# An antibody Fv against a DUF1857 domain protein

The target was a DUF1857-domain-containing protein from the fungal group Leotiomyceta. Its site spanned a helical face, a neighboring strand and loops, and the tail of the chain.

Target sequence: MVTFNFAYTAPINPPGASPVLTPAQVWTGLQYKVRRAEKFVPVITACEVISEELPASRADGQHVITRRATFAEGAGPKGGGTIVEVCRLYAPCRIDFGQEDGTTVGNYVSVGLAGELMMTYVFEWRVEGVVEGSERARELEGGYVKMAKMAVEGSIDTIRKIVKGEIAMD

Starting Fv: VH: EVQLVESGPGLVQPSQSLSITCTVSGFLLKLYSIHWVRQSPGKGLEWLGVIFIFSTKKYNAAFISRLSITKDNSKSQVFFKMNSLQPNDTAVYYCDRRFGGGRPEAYWGQGTLVTVSA VL: DVLMTQSPLSLPVSLGDQASISCRSSQTLLDPKGINKLEWYLQKPGQSPKLLIYKASNRAYGVPDRFSGSGSGTDFTLKISRVEAEDLGVYYCFQNLQYPYTFGGGTKLEIK

All structures and binding outcomes here were predictions, with no affinity measurements behind them. Antibody residues carry H: for the heavy chain or L: for the light chain and are numbered sequentially along each; target residues have no prefix. Each candidate was made from, and compared with, the best design up to that point, called the parent.

## Around R36 and the target's tail

The first candidate changed G to L at position H:100 in CDR-H3, where glycine had only grazed R36 and D170. The edit was predicted to weaken binding and was dropped. Leucine packed against D170 and its backbone hydrogen-bonded to R36, but these gains may not have paid for lost flexibility or for placing a nonpolar group beside a charge.

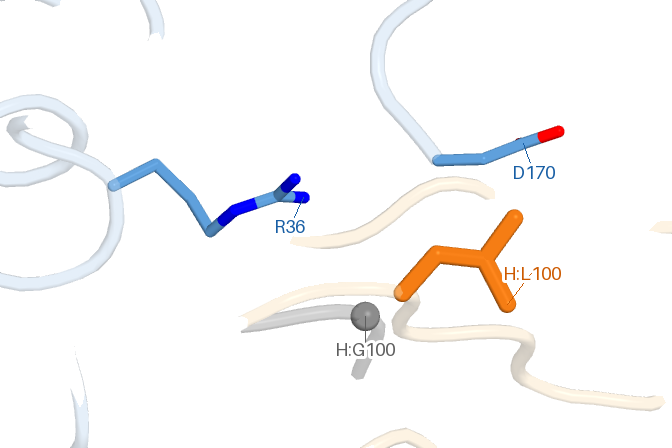
G to L at position H:100 near R36 and D170, with the old side chain in gray, the new one in orange and target residues in blue. The close-ups each come from a single predicted structure, whose polar contacts are dashed; the text follows the consensus of the predictions, so the two can differ.

In CDR-H1, S to M at position H:33 replaced a serine lying at the fringe of M169 and D170. This candidate was predicted to bind more weakly and was set aside. Methionine packed on both residues, so contact alone did not explain the result; it may have crowded the tail.

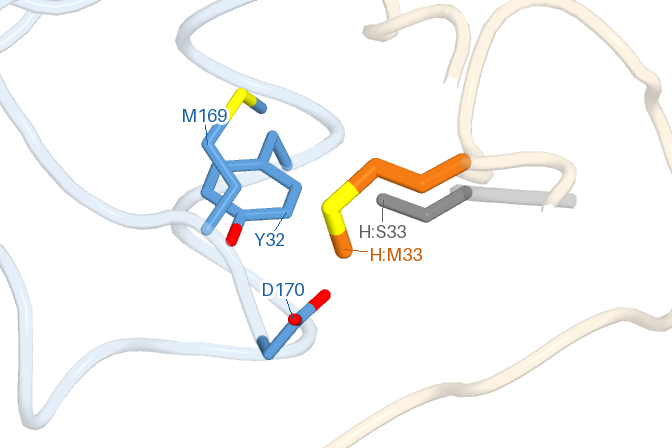
S to M at position H:33, with target Y32, M169 and D170.

The edit F to M at position H:99 removed a ring that rested on R35 and R36. Predicted binding was essentially unchanged, and the parent was kept. Methionine made a backbone hydrogen bond to R36, while H:G102 lost its backbone bond to C47 and H:R103 lost its packing and salt bridge with E48. The loop apparently had alternative arrangements of similar worth.

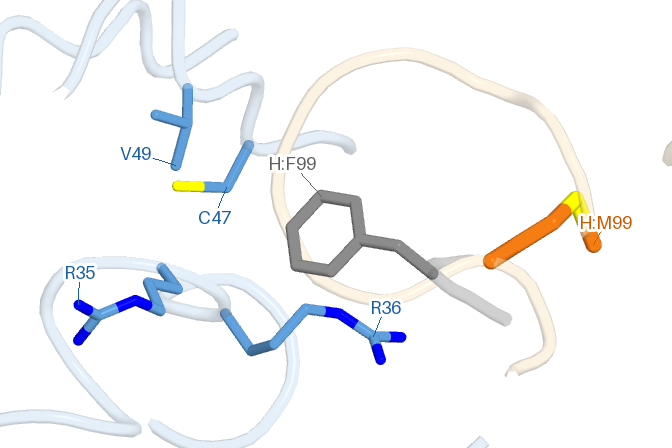
F to M at position H:99, with R35, R36, C47 and V49.

Next, F to L at position H:99 was paired with G to P at position H:101. The phenylalanine had lain against R35 and R36, and the glycine had brushed R36, E38 and C47. The pair was computed to be strongly unfavorable and was discarded. No reliable binding arrangement emerged. Proline may have restricted a loop that needed to bend, although the edits could not be judged separately.

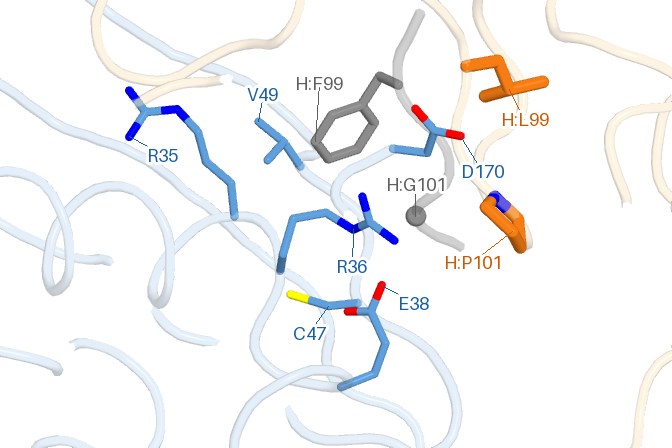
F to L at position H:99 and G to P at position H:101, overlaid on the parent's pose near R35, R36, E38 and C47.

## The helical face and the strand edge

In CDR-H2, I to V at position H:53 shortened a side chain that packed against Y32, I162 and M169. Though only one carbon was removed, the candidate was predicted to bind far more weakly and was not kept. Its placement on the target became uncertain, suggesting that isoleucine's full reach was needed to fill this hydrophobic patch.

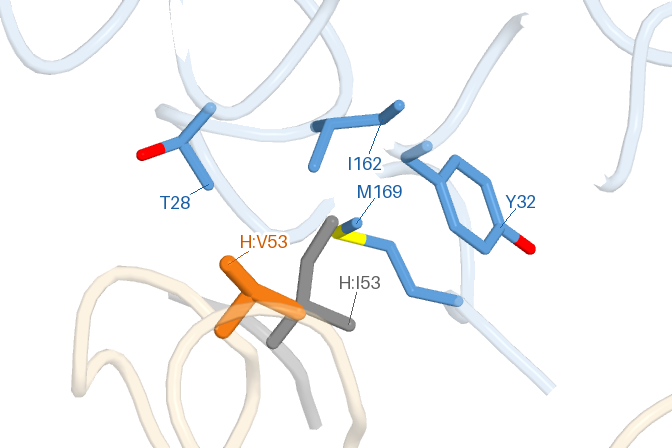
I to V at position H:53, with target T28, Y32, I162 and M169.

The edit R to S at position H:103 took away the arginine that lay along E48 and formed a salt bridge with it. It was computed to be unfavorable, so arginine stayed. Serine found no lasting contact, and the bond between H:G102 and C47 disappeared. The same contacts had been lost without cost with methionine at H:99, but here no new bond to R36 appeared, which may explain the difference.

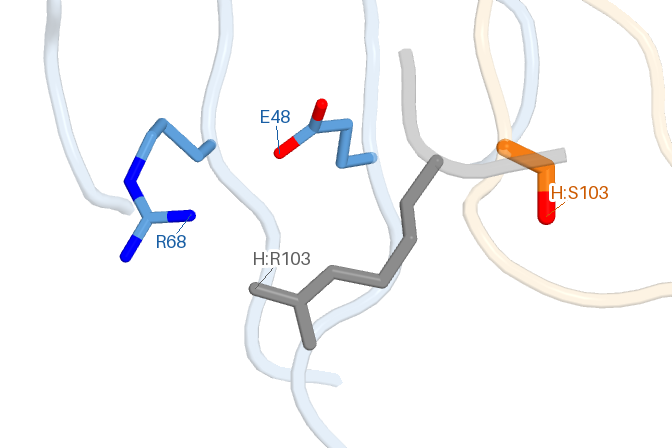
R to S at position H:103, with E48 and R68.

At position H:56, T to V altered a residue resting on G165. The edit was predicted to strengthen binding, and this candidate became the parent. Valine rested on the same glycine. It has nearly threonine's shape, with a methyl in place of the hydroxyl, so it probably preserved the fit while shedding less water on binding.

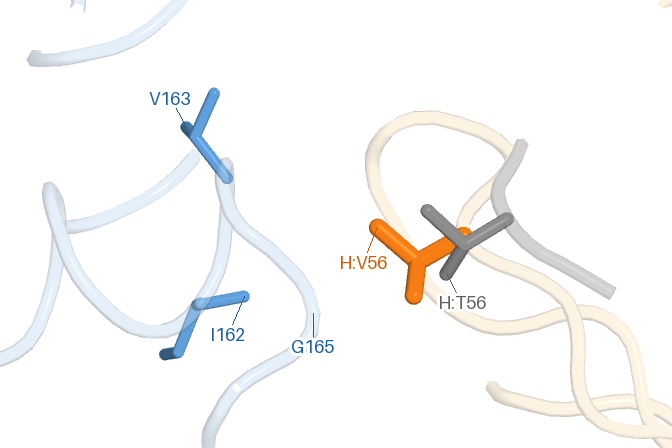
T to V at position H:56, with I162, V163 and G165.

The following candidate combined F to H at position H:54 with G to F at position H:101. The original ring had covered Q25, T28, I162 and V163, whereas the glycine lightly touched R35 and R36. Binding was predicted to weaken sharply, and both edits were dropped. The complex could not be modelled with confidence. A more polar ring on the helices, added bulk in CDR-H3, or both could have been responsible.

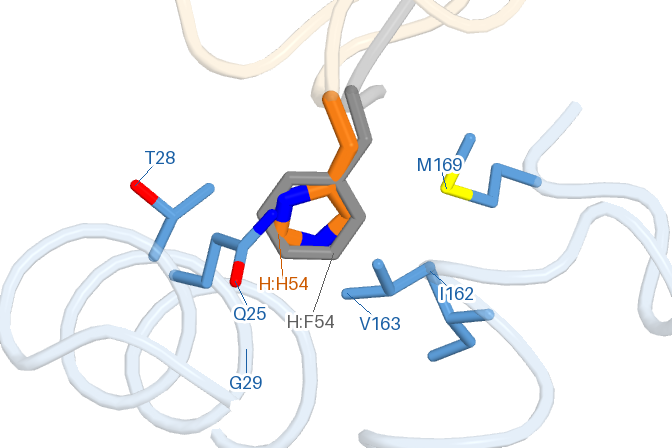
F to H at position H:54, with Q25, T28, I162 and V163.

Then V to N at position H:56 accompanied G to S at position H:101, replacing the valine on G165 and the glycine at the margin of R35 and R36. This candidate was predicted to bind much more weakly, leaving the parent in place. Serine hydrogen-bonded to R36 and E38, but asparagine only skimmed I162 and G165, and H:I53 lost its packing on I162. Looser hydrophobic packing plausibly outweighed the new bonds.

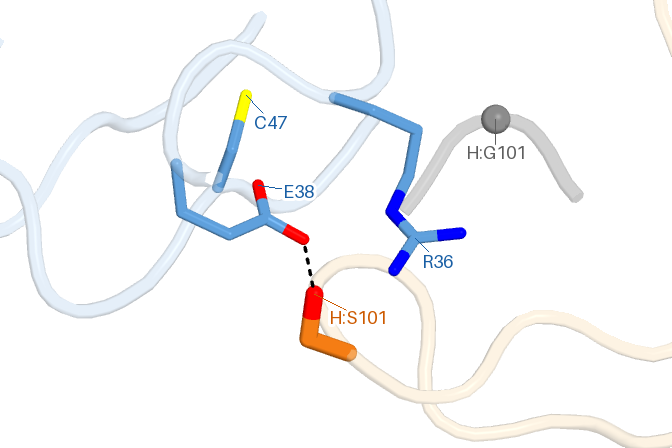
G to S at position H:101 near R36, E38 and C47, with the parent overlaid on the new pose.

Another candidate joined V to A at position H:56 with F to D at position H:99. Valine had packed on G165, while in this parent the phenylalanine only grazed R36. The combination was computed to be highly unfavorable and was abandoned. Alanine scarcely reached G165, and aspartate remained in slight contact with R36. Lost packing at H:56 was a possible cause, though neither edit was tested alone.

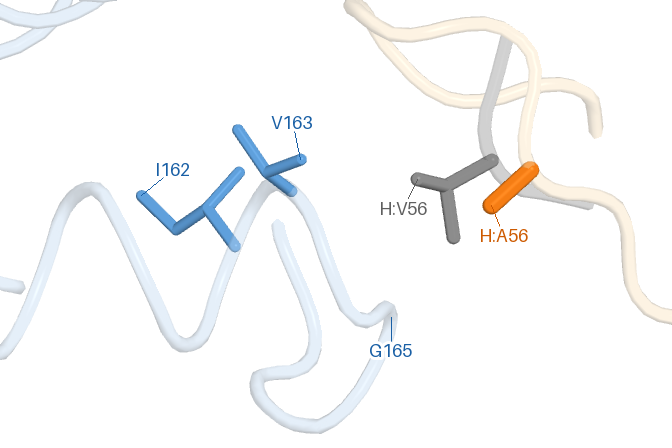
V to A at position H:56, with I162, V163 and G165.

## The CDR3 loops and their surroundings

The edits H to L at position H:35 and G to F at position H:102 replaced a histidine hydrogen-bonded to D170 and a glycine then lightly touching C47 and E48. Together they were predicted to weaken binding, and neither was retained. Neither new side chain held a contact with the target, so a polar bond had apparently been surrendered for nothing.

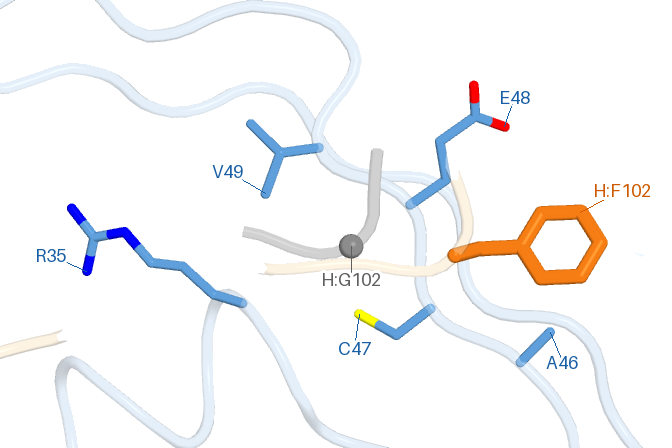
G to F at position H:102, with R35, A46, C47 and E48.

The edit F to D at position H:99 returned, now with P to T at position L:100 in CDR-L3. The phenylalanine had brushed R36, and the proline had no persistent target contact. This candidate was predicted to bind more tightly and became the parent. Aspartate only grazed Y32 and R36, and threonine stayed off the target, so contacts did not account for the gain. A negative charge near R36 or a more relaxed light-chain loop may have helped. The result also cast suspicion on alanine in the earlier pairing.

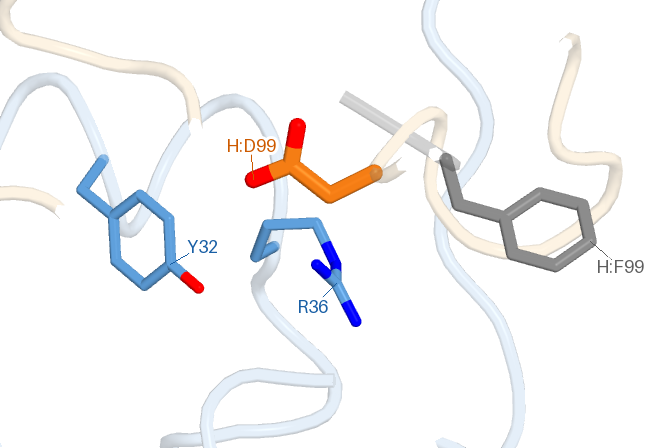
F to D at position H:99, with target Y32 and R36.

On its own, G to L at position H:102 replaced a glycine whose backbone, in this parent, bonded to that of C47. The edit was computed to be unfavorable and was not carried forward. Leucine packed on A46 and E48, and H:R103 regained its salt bridge with E48, but the backbone pairing was gone. Glycine probably suited this close approach to the strand better than a bulky residue.

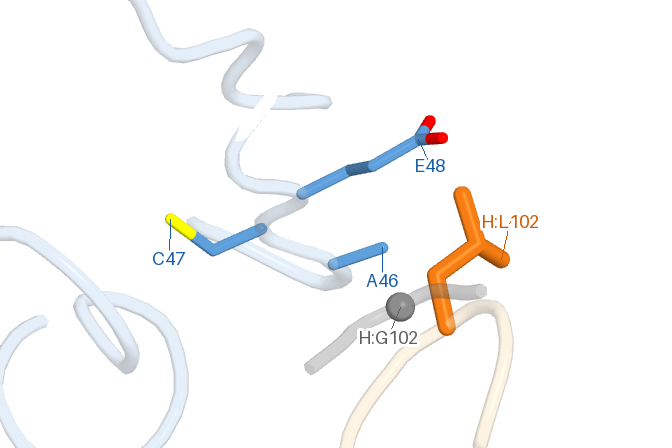
G to L at position H:102, with A46, C47 and E48.

## CDR-H1 and its neighboring loops

One candidate carried L to Y at position H:28 and G to R at position H:101. Leucine had packed on target L54, and glycine had skirted R36, E38 and C47. It was predicted to bind more weakly, and the parent stood. Tyrosine lay against L54 and H63, and arginine against V49. These added contacts left the loss unexplained, although glycine's flexibility may again have been missed.

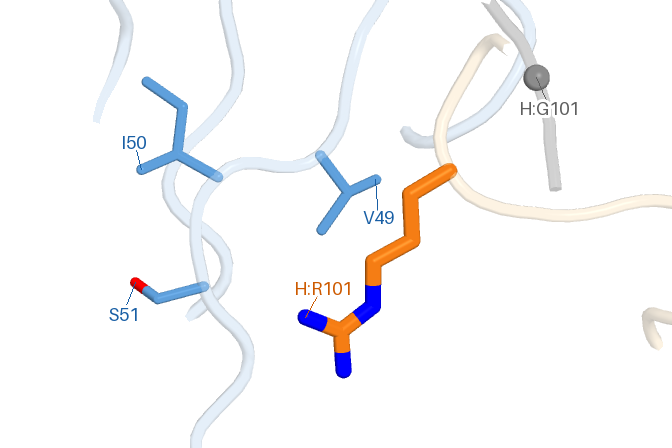
G to R at position H:101 near V49, I50 and S51, with the parent overlaid on the new pose.

Within CDR-H1, L to G at position H:31 came with Y to N at position H:32. The leucine had nestled among T28, Q31, Y32 and R35, and the tyrosine had both packed on and hydrogen-bonded to R35. The edits were predicted to weaken binding greatly and were rejected. Both replacements made only glancing contacts. H:I53 gained packing on T28, but H:R97 came close to the like-charged R35. Lost helix coverage, perhaps compounded by repulsion, was the likely cause.

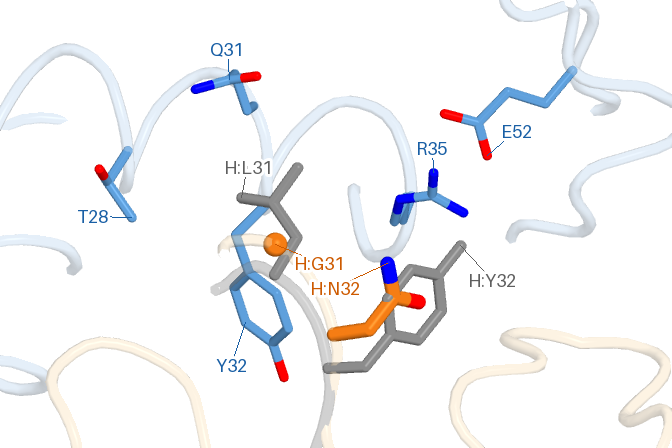
L to G at position H:31 and Y to N at position H:32, with target T28, Q31, Y32 and R35.

The edit L to P at position H:28 was combined with F to Q at position H:52. Leucine had lain on target L54, and phenylalanine on M169 and D170. The pair was computed to be favorable and was adopted. Proline packed on R35, while glutamine kept contact with M169 and hydrogen-bonded to the backbone of I167. H:K58 gained a bond to the backbone of G165, and H:H35 lost its bond to D170. Satisfying the tail's backbone may have helped, as may a stiffer CDR-H1; their shares were unresolved.

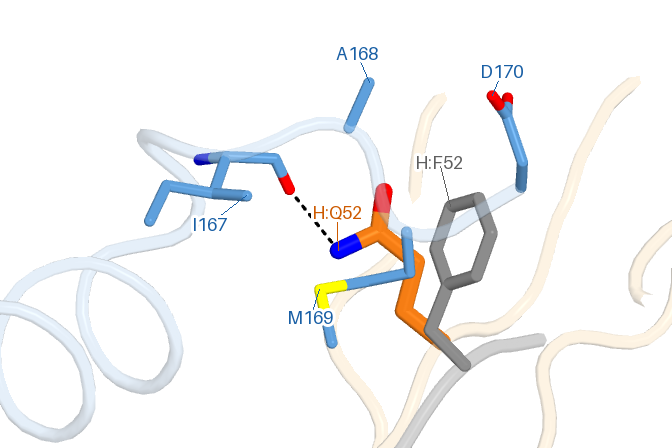
F to Q at position H:52, with I167, A168, M169 and D170.

## The assembled interface

That candidate was the best overall and was predicted to bind far more tightly than the starting Fv. It carried H:P28, H:Q52, H:V56, H:D99 and L:T100.

Final Fv: VH: EVQLVESGPGLVQPSQSLSITCTVSGFPLKLYSIHWVRQSPGKGLEWLGVIQIFSVKKYNAAFISRLSITKDNSKSQVFFKMNSLQPNDTAVYYCDRRDGGGRPEAYWGQGTLVTVSA VL: DVLMTQSPLSLPVSLGDQASISCRSSQTLLDPKGINKLEWYLQKPGQSPKLLIYKASNRAYGVPDRFSGSGSGTDFTLKISRVEAEDLGVYYCFQNLQYTYTFGGGTKLEIK

In its confidently modelled interface, H:D99 formed a salt bridge with R36. The light chain held the tail, with L:Y99 against A168, L:Y101 hydrogen-bonded to D170 and L:K37 in a salt bridge with the same aspartate.

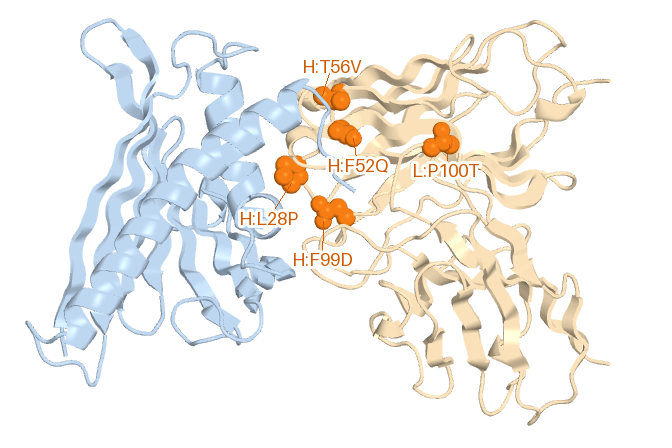
The final complex, with the target in pale blue, the Fv in pale orange and side chains differing from the start as orange spheres.

## What the predictions favored

On the helical face, the predictions favored closely fitted hydrophobic side chains. The clearest evidence, from single edits, supported isoleucine at H:53 against Y32, I162 and M169, and valine at H:56 against G165. Paired edits also supported keeping leucine at H:31, tyrosine at H:32 and phenylalanine at H:54.

Around the charged residues and the tail, the preferred design offered polar partners: aspartate at H:99 for R36, glutamine at H:52 and lysine at H:58 for exposed backbone, and L:K37 and L:Y101 for D170. Their individual contributions were not isolated, nor were those of H:P28 and L:T100. Arginine was preferred to serine at H:103, although its salt bridge did not persist.

The predictions argued against shrinking the helix-facing side chains or making them more polar, against enlarging H:S33 to methionine, and against replacing the glycines at H:100 to H:102, though H:101 was changed only alongside other edits. Extra contacts at these small residues repeatedly came with weaker predicted binding.